An antibody Fv against a bacterial Nif11 domain-containing protein

The target sequence is: MKSPEDFLERVTDRDSFIAFVEALAAERADAAEIERANPQAYMVDGAHNWKNGEIEGFLWAALRYFEPGPYHRPDSEPGWRMFAEFLWCGKIIE

The starting antibody is: VH: QVHLQQSGAELLRPGTSVKMSCKASGYVFTNAAVGWTKQRPGHGLEWIGDILPFANRTNYNEKFKGKATLTADKSSSTAYMQFSSLTSEDSAIYYCARLYYGSSSGRNGAYWGQGTSVTVSS VL: DIILTQDELSNPVTSGESVSISCRSSKSLVNRFGDNILNWFLQRPGQSPQLLIYLASNRASGVSDRFSGSGSGTDFTLEISRVKAEDVGVYYCQQYFQYPLTFGGGTKLEIK

Structure prediction before any mutation:
Amino acid sequence: MKSPEDFLERVTDRDSFIAFVEALAAERADAAEIERANPQAYMVDGAHNWKNGEIEGFLWAALRYFEPGPYHRPDSEPGWRMFAEFLWCGKIIE
Amino acid sequence: QVHLQQSGAELLRPGTSVKMSCKASGYVFTNAAVGWTKQRPGHGLEWIGDILPFANRTNYNEKFKGKATLTADKSSSTAYMQFSSLTSEDSAIYYCARLYYGSSSGRNGAYWGQGTSVTVSS
Amino acid sequence: DIILTQDELSNPVTSGESVSISCRSSKSLVNRFGDNILNWFLQRPGQSPQLLIYLASNRASGVSDRFSGSGSGTDFTLEISRVKAEDVGVYYCQQYFQYPLTFGGGTKLEIK
């Protein structure tokens, strides 16, 4: 019932970050299964609205988090929330 | 088919407030920022600010800080902009848009609402 | 703030001619990936802006191949070949390299 985005909202520390990454990984695994069953339906966007289904694409998209724009505040200190949002951008940035 | 449907025209008195809406469809609303732009005749296009719904993160043009307030309702996929202390200089057409960020392909190019006309008269 | 400067076209354009519209930026728009973070929009009379070109040179989906964008860093050009009546409007460049997002002042295209 809880989505990875629900877990993302709660990230404040190491344990909640790990819970978010677990949820994100589980969603990617489920999406991969759905995509294997019906590849023609997911040629553009992946299941569960994944924009990046390959590791290299995911990493390049995550790096966009640090571009000037709405995703990253330039003066923020590193922290568990920042790391979670970085990973989230790997899913959602095209 | 990304679509942004804006609220209707407003006729308002100076010193009052207005809140306009921008309902999004055809994409995952929480993933992308909604930007707001002002257009007055003879003044071109002026960016007001944007809001990223999943993070409830706003960025404002300094010119509009204290004037504009951007919010988003994830459950209705609707972004809002409120202007306070209206003057005749606020008479304009206001657009919401899913602004293009990053290097993505043209298949997801920028999309604009139809505009909301605001007229402030005494 | 990044200032984008667009020149005016001196005269209405004859249908079928080619026209170039310039946009100059007060700061380089090249990001760490080598992309030029500049859009071109057309606003036809009475309409919302329409994206024509993104990343300085890529045509948006559904945009005629008569439109092409070029340039890098601080100097950018929109080329319109075989100008048609439907091309009438105001052309804006827009940077999203850094906040605040800014537009050029616009270049009006008219057909004589």
């Amino acid at each position: 019932m809880k989505s990875p985005e629900d877990f993302l909202e709660r990230v404040t520390d190491r344990d909640s970050f790990i819970a978010f990454v677990e949820a994100l990984a589980a969603e990617r695994a489920d999406a991969a299964e759905i995509e294997r069953a019906n590849p023609q339906a997911y040629m553009v966007d992946g299941a569960h609205n994944w924009k990046n289904g390959e590791i290299e694409g995911f990493l390049w998209a995550a790096l966009r988090y640090f571009e000037p724009g709405p995703y990253h505040r330039p003066d923020s200190e590193p922290g568990w929330r920042m790391f979670a949002e970085f990973l989230w951008c790997g899913k959602i940035i095209e | 088919q990304v679509h942004l449907q804006q609220s209707g025209a407003e006729l308002l008195r100076p010193g009052t407030s207005v809140k306009m809406s921008c309902k999004a469809s055809g994409y995952v609303f929480t993933n992308a920022a909604v930007g707001w732009t002002k257009q007055r005749p003879g003044h071109g296009l002026e960016w007001i600010g944007d809001i990223l719904p999943f993070a409830n993160r706003t960025n404002y043009n300094e010119k509009f800080k204290g004037k504009a307030t951007l919010t988003a309702d994830k459950s209705s996929s609707t972004a809002y902009m409120q202007f306070s202390s209206l003057t005749s200089e606020d008479s304009a057409i206001y657009y919401c848009a899913r602004l293009y960020y990053g290097s993505s392909s043209g298949r997801n190019g920028a999309y604009w609402g139809q505009g909301t006309s605001v007229t402030v008269s005494s | 703030d990044i200032i984008l400067t667009q020149d005016e076209l001196s005269n209405p354009v004859t249908s079928g001619e080619s026209v170039s519209i310039s946009c100059r930026s007060s700061k380089s728009l090249v990001n760490r990936f080598g992309d030029n973070i500049l859009n071109w929009f057309l606003q036809r009379p009475g309409q919302s802006p329409q994206l024509l070109i993104y990343l300085a040179s890529n045509r948006a989906s559904g945009v005629s191949d008569r439109f092409s964008g070029s340039g890098s860093g601080t100097d950018f050009t929109l080329e319109i070949s075989r100008v048609k009546a439907e091309d009438v409007g105001v052309y804006y460049c827009q940077q999203y390299f850094q906040y605040p997002l800014t537009f050029g002042g616009g270049t009006k295209l008219e057909i004589k």

The site combines target helices, carrying E5, L8, E9, W60, R64, E85, W88 and I92, with loops that include N49 and the stretch from E67 to R73. At the start, heavy-chain CDR-H1 and CDR-H2 meet target N49, P70, Y71 and the surface around W88, while CDR-H3 and the light chain lie along W60 to P70. Residues are numbered sequentially along each chain, and antibody residues are marked heavy-chain or light-chain. Every structure and every effect on binding here is a computational prediction, not a measurement.

1. We begin with heavy-chain V28→T + L52→I + A55→G + R107→E, which is predicted to bind far worse than the starting design. Heavy-chain V28 originally rests on target N49, and heavy-chain L52 on target P70 and Y71; the other two positions only graze the target. The variant cannot be placed reliably, so we cannot say which contact or mutation is responsible.

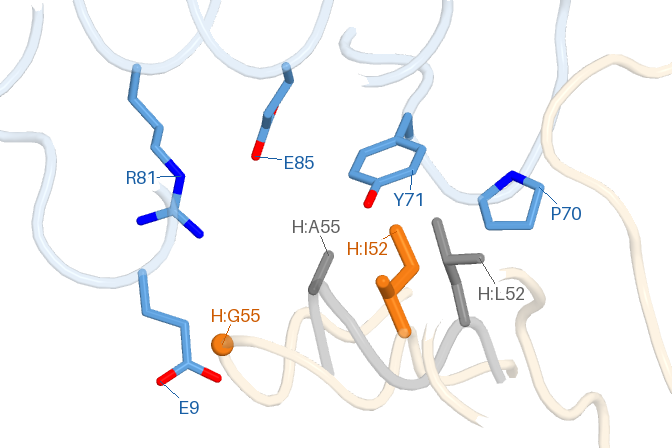
Heavy-chain L52→I + A55→G near target P70, Y71 and E85, with old side chains gray, new ones orange and target residues blue. Throughout, dashed lines are the polar contacts of just the one model drawn; only those that persist from model to model count as bonds in the text.

2. With heavy-chain R57→N, the modelled interface deteriorates sharply. In CDR-H2, the arginine forms a salt bridge with target E85 and hydrogen-bonds to the Y71 backbone. Asparagine bonds to target R73 and the P70 backbone instead, and heavy-chain F54 slips off target E85 and I92. Arginine's reach and charge seem to outweigh the cost of lying beside the positive R73.

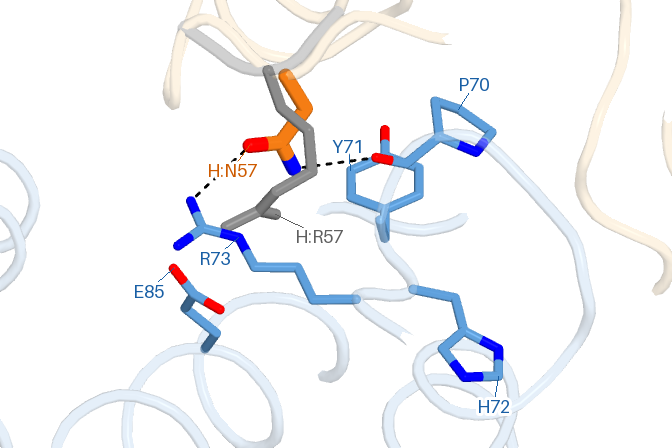
Heavy-chain R57→N with target P70, Y71, R73 and E85.

3. Heavy-chain V28→I + R57→K + N59→Y + light-chain Y99→H is predicted to bind much more weakly. Lysine keeps the salt bridge to target E85, but loses the Y71 backbone bond and sits near the positive R81. The tyrosine reaches target P74, the histidine bonds to the G69 backbone, and the isoleucine stays on N49. Charge alone may not replace arginine's branched hydrogen-bonding group, though the accompanying mutations cloud that inference.

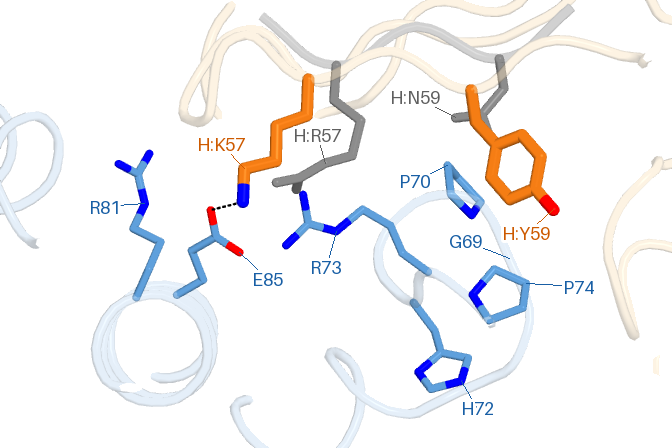
Heavy-chain R57→K + N59→Y near target R73, P74, R81 and E85.

4. Heavy-chain N31→Y is predicted to bind better. This CDR-H1 position keeps its backbone bond to target Y71 and its contact with I92. The ring now also lies against target N49 and K51, with a hydrogen bond to the N49 backbone. A large side chain with a polar tip probably suits this partly polar surface. This becomes the best design so far.

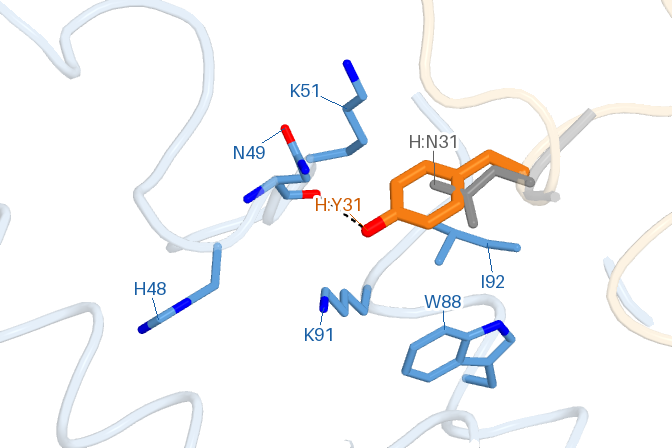
Heavy-chain N31→Y among target N49, K51, K91 and I92.

5. Heavy-chain S103→T leaves predicted binding about the same. In CDR-H3, serine's hydrogen bonds to target E67 give way to threonine's contact with R64 and a backbone bond to E94. It looks like an even trade, and we keep the serine for now.

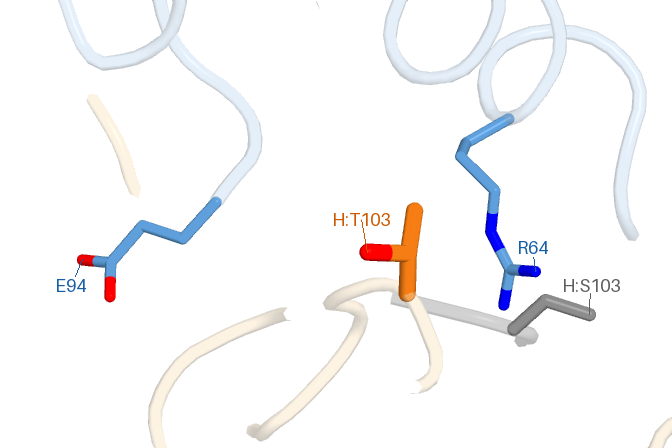
Heavy-chain S103→T with target R64 and E94, the old binder laid onto the new pose.

6. After heavy-chain G106→P, the modelled interface is no better or worse. Neither residue holds a steady contact with the target. Nearby, heavy-chain R107 gains a salt bridge to target E94 while heavy-chain S103 loses a bond to E67. The mutation is not kept.

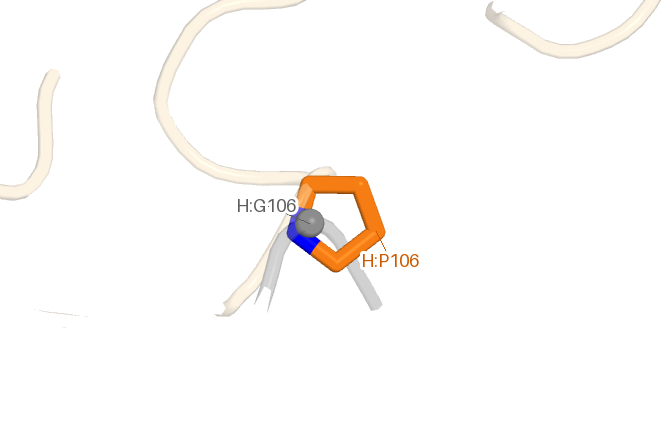
Heavy-chain G106→P, with no target residue close enough to draw.

7. Heavy-chain A32→Y + S103→T + S104→D + light-chain D35→E is predicted to bind more tightly. Tyrosine hydrogen-bonds to target E94, which alanine could not do. Glutamate, longer than the aspartate it replaces, forms a salt bridge with target R64 that the best design so far lacks. Threonine nestles against target R64, E67 and Y71, while the new heavy-chain aspartate only brushes R64. The threonine made no difference alone, and none of the others is isolated, so the credit goes to the set. All four are carried forward.

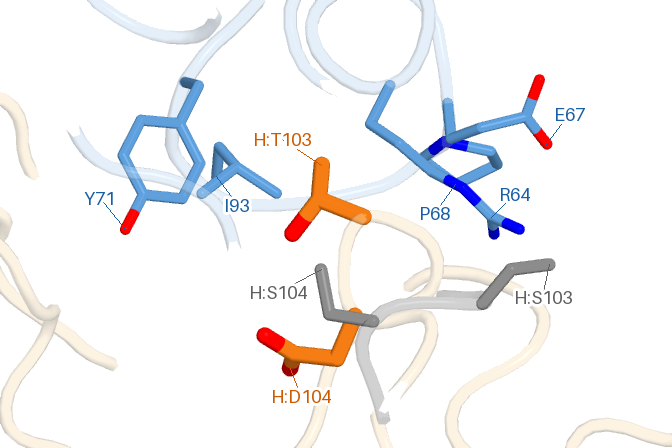
Heavy-chain S103→T + S104→D near target R64, E67 and Y71, the old binder laid onto the new pose.

8. For heavy-chain V28→N + Y31→G + A33→P + Y101→F, the modelled interface deteriorates greatly. Glycine keeps the backbone bond to target Y71 but gives up the tyrosine's contacts with N49, K51, K91 and I92. Asparagine moves from target N49 to E5, which heavy-chain T30 releases. Proline and phenylalanine both still touch target P70. Losing the ring at heavy-chain 31 is a plausible cause, given variant 4.

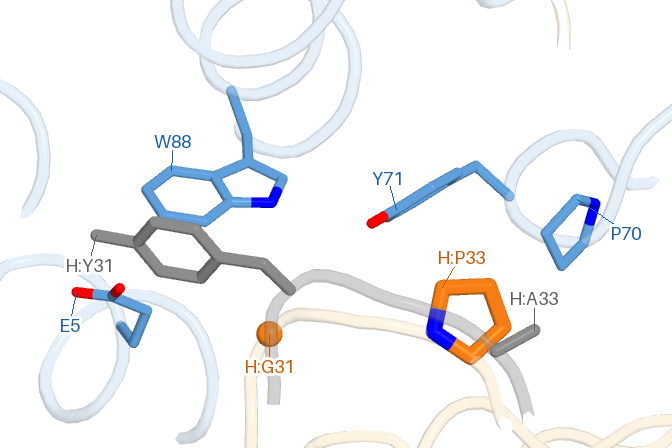
Heavy-chain Y31→G + A33→P near target E5, P70, Y71 and W88, the old binder laid onto the new pose.

9. Heavy-chain P53→I + Y101→S + G102→P + light-chain Y96→Q is predicted to bind about as well as the best design so far. CDR-H3 loses the tyrosine's contact with target G69 and P70 and the glycine's backbone bond to P68, while light-chain N31 gains a bond to target E67. The lost contacts may be dispensable or offset. Nothing is carried forward.

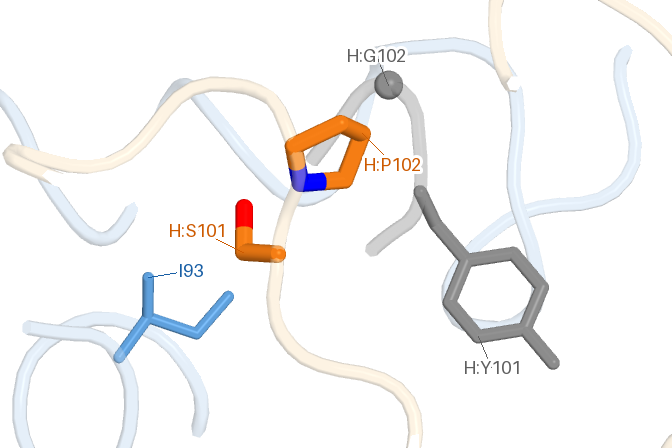
Heavy-chain Y101→S + G102→P with target I93, the old binder laid onto the new pose.

10. Heavy-chain Y31→T + G102→I + T103→Y + light-chain F33→K is predicted to bind far more weakly. Threonine retains target Y71 and I92 but no longer reaches N49, K51 or K91. In CDR-L1, lysine puts a positive charge beside target R64, where an aromatic ring used to lie. Both changes could hurt, and the added bulk in CDR-H3, which also meets R64, evidently does not rescue the variant.

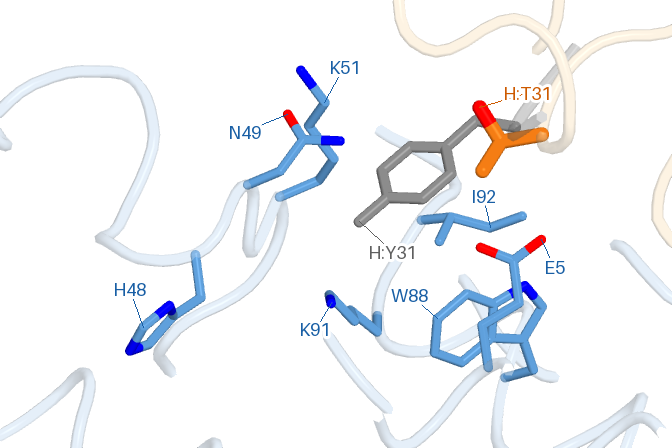
Heavy-chain Y31→T among target N49, K51, K91 and I92.

11. Heavy-chain V28→Y + N59→L + light-chain F33→V + Q98→V is predicted to bind worse. The tyrosine adds a hydrogen bond to target N49, but valine at light-chain 33 loses the ring's hold on target W60, R64 and E67. The other two positions remain marginal. Valine may simply be too short to cover that patch.

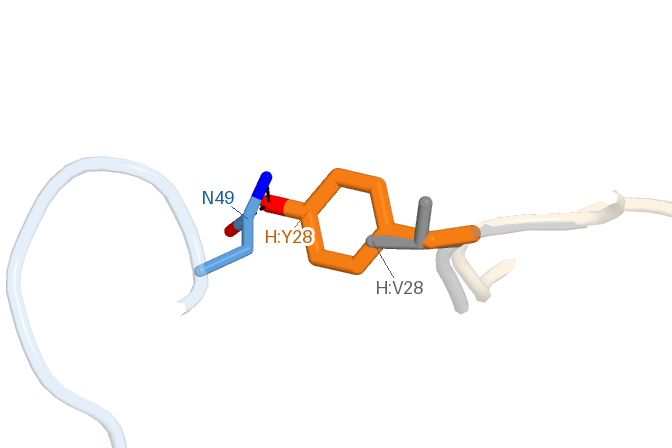
Heavy-chain V28→Y beside target N49.

12. Heavy-chain G102→P, this time alone, makes no appreciable difference to predicted binding. A backbone bond to target R64 replaces the one to P68, and heavy-chain Y101 leaves target G69 and P70. As in variant 9, this stretch of CDR-H3 appears adaptable. We keep the glycine.

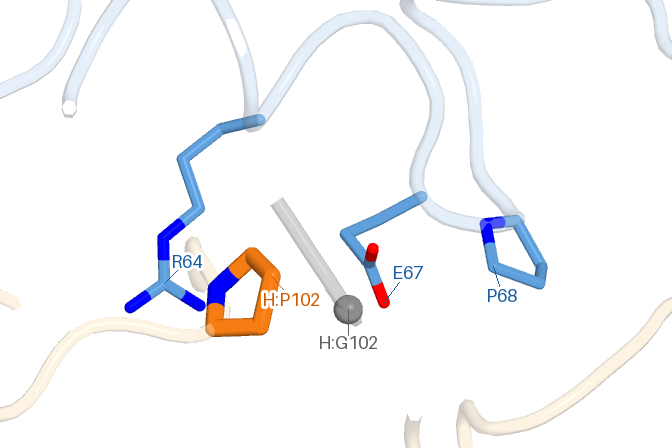
Heavy-chain G102→P with target R64, E67 and P68.

13. With heavy-chain V28→K + Y31→F + T58→I + Y101→R, the modelled interface deteriorates. Phenylalanine still covers target N49 and I92 but, lacking a hydroxyl, loses the bonds to N49 and K91. Isoleucine drops a backbone bond to target R73. Arginine gains a salt bridge to target E67, yet heavy-chain D104 and light-chain E35 now sit near target E94 and E67, respectively. Both lost bonds and repulsion may contribute.

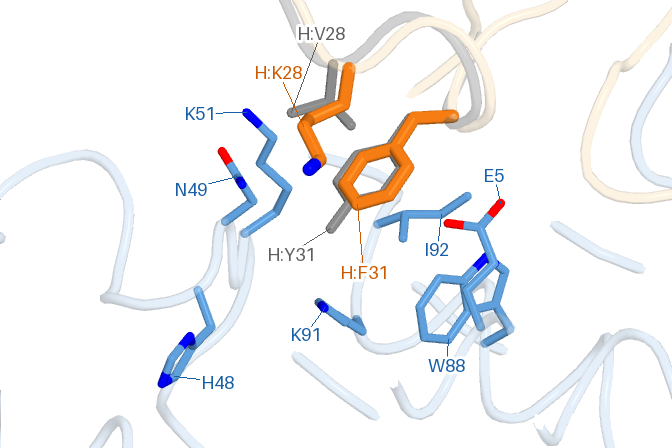
Heavy-chain Y31→F + V28→K near target N49, K51, W88, K91 and I92.

14. Heavy-chain F54→L + R57→L + G102→Y + T103→N is predicted to bind much worse. The CDR-H2 phenylalanine spans target E5, L8, Y71, E85, W88 and I92; leucine loses Y71, E85 and I92 from that set. The second leucine cannot form the salt bridge to target E85. These losses probably outweigh the new CDR-H3 contacts with target I93 and E94.

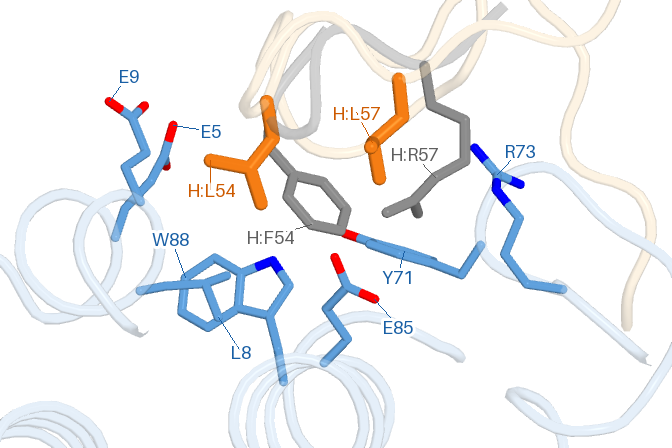
Heavy-chain F54→L + R57→L near target L8, Y71, E85 and W88.

15. Heavy-chain T58→E + N59→T + D104→N + light-chain Y99→F leaves the modelled interface roughly as good as before. Asparagine bonds to target R64 and the backbones of W60 and E94, while glutamate loses the backbone bond to R73. Phenylalanine rests on target G69 just as tyrosine does. Gains and losses seem to cancel, and the variant is set aside.

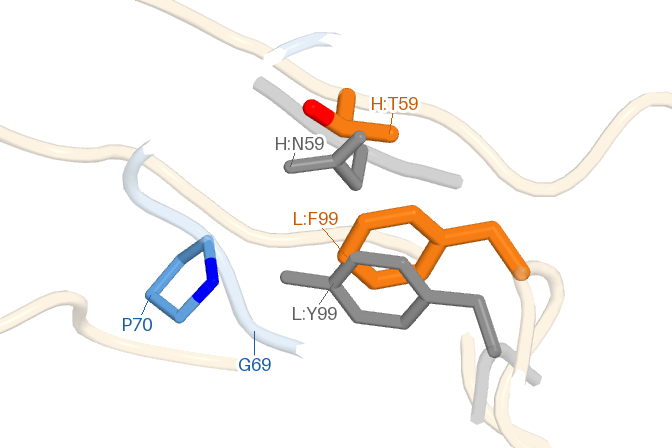
Light-chain Y99→F + heavy-chain N59→T near target G69 and P70.

16. Light-chain Q98→F is predicted to bind neither better nor worse. In CDR-L3, glutamine only skims target P68, and the ring finds no lasting partner. The position is probably too peripheral to reward more bulk, so glutamine stays.

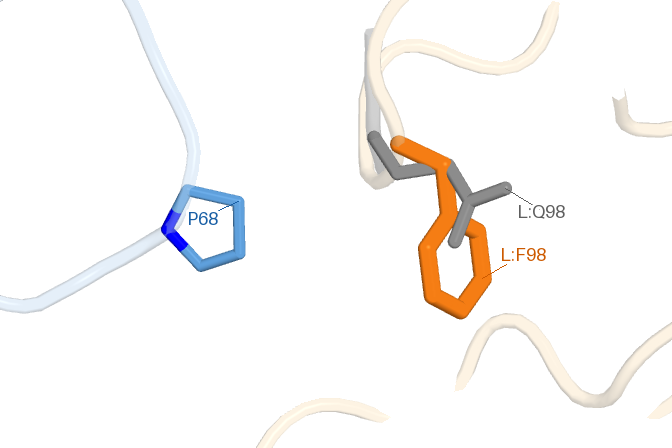
Light-chain Q98→F near target P68.

17. Heavy-chain R57→P + S105→H + N108→F + light-chain Y99→K is predicted to bind far worse. Proline gives up the bonds to target E85 and Y71, and heavy-chain F54 comes away from target W88 and I92. Both CDR-H3 positions lose target E94, and the lysine approaches the positive R73. The blame cannot be divided, but the arginine's loss echoes variant 2.

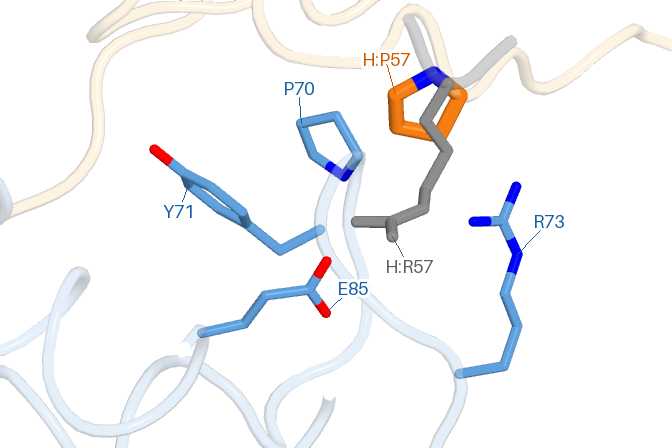
Heavy-chain R57→P with target P70, Y71, R73 and E85.

18. Heavy-chain F54→K makes the modelled interface deteriorate severely. Lysine still touches target E5 and L8 and gains a salt bridge to E9, but abandons Y71, E85, W88 and I92. Here the mutation stands alone, and it suggests that an ion pair at the edge cannot replace a ring in this largely hydrophobic patch.

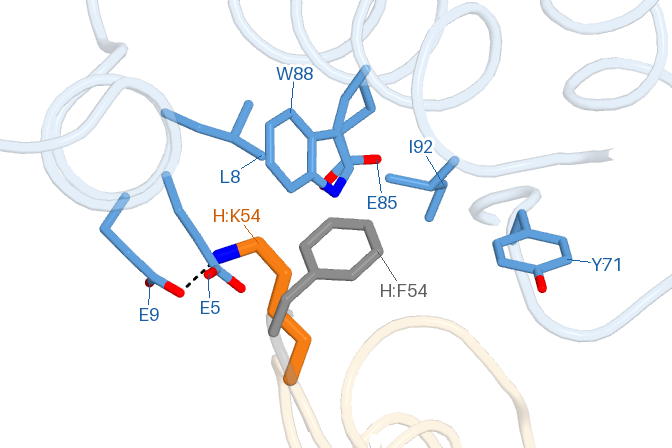
Heavy-chain F54→K among target E9, Y71, W88 and I92.

The best design overall is variant 7, carrying heavy-chain N31→Y + A32→Y + S103→T + S104→D + light-chain D35→E. It is predicted to bind far better than the start, with a confidently modelled interface.

Its sequence is: VH: QVHLQQSGAELLRPGTSVKMSCKASGYVFTYYAVGWTKQRPGHGLEWIGDILPFANRTNYNEKFKGKATLTADKSSSTAYMQFSSLTSEDSAIYYCARLYYGTDSGRNGAYWGQGTSVTVSS VL: DIILTQDELSNPVTSGESVSISCRSSKSLVNRFGENILNWFLQRPGQSPQLLIYLASNRASGVSDRFSGSGSGTDFTLEISRVKAEDVGVYYCQQYFQYPLTFGGGTKLEIK

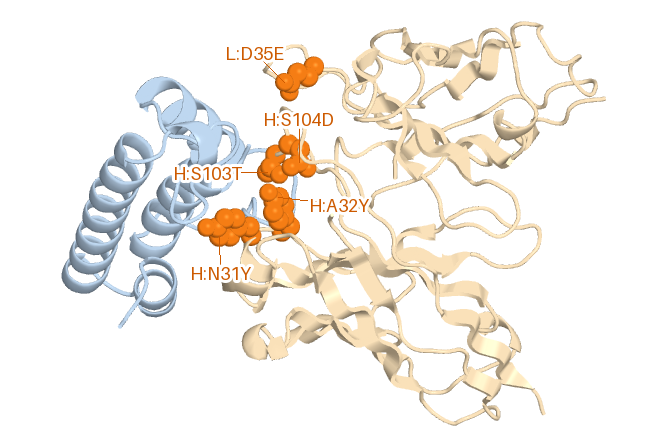
The final complex, with the target pale blue, the binder pale orange and side chains that differ from the start as orange spheres.

So what does this target want? The predictions favor three heavy-chain anchors, each supported by a single mutation: phenylalanine at 54 against target L8, Y71, W88 and I92; arginine at 57 linking target E85 to the Y71 backbone; and tyrosine at 31 reaching target N49, K51 and I92. With less certainty, because the evidence comes from combinations, they favor a tyrosine at heavy-chain 32 for target E94, and an aromatic ring at light-chain 33 with a glutamate at light-chain 35 around target R64.

Heavy-chain 101 to 104, heavy-chain 106 and light-chain 98 tolerate some substitutions, although new contacts there need not improve predicted binding. The predictions argue against shrinking the anchors, replacing the ring at heavy-chain 54 with a charge and, more tentatively, adding lysines beside target R64 or R73.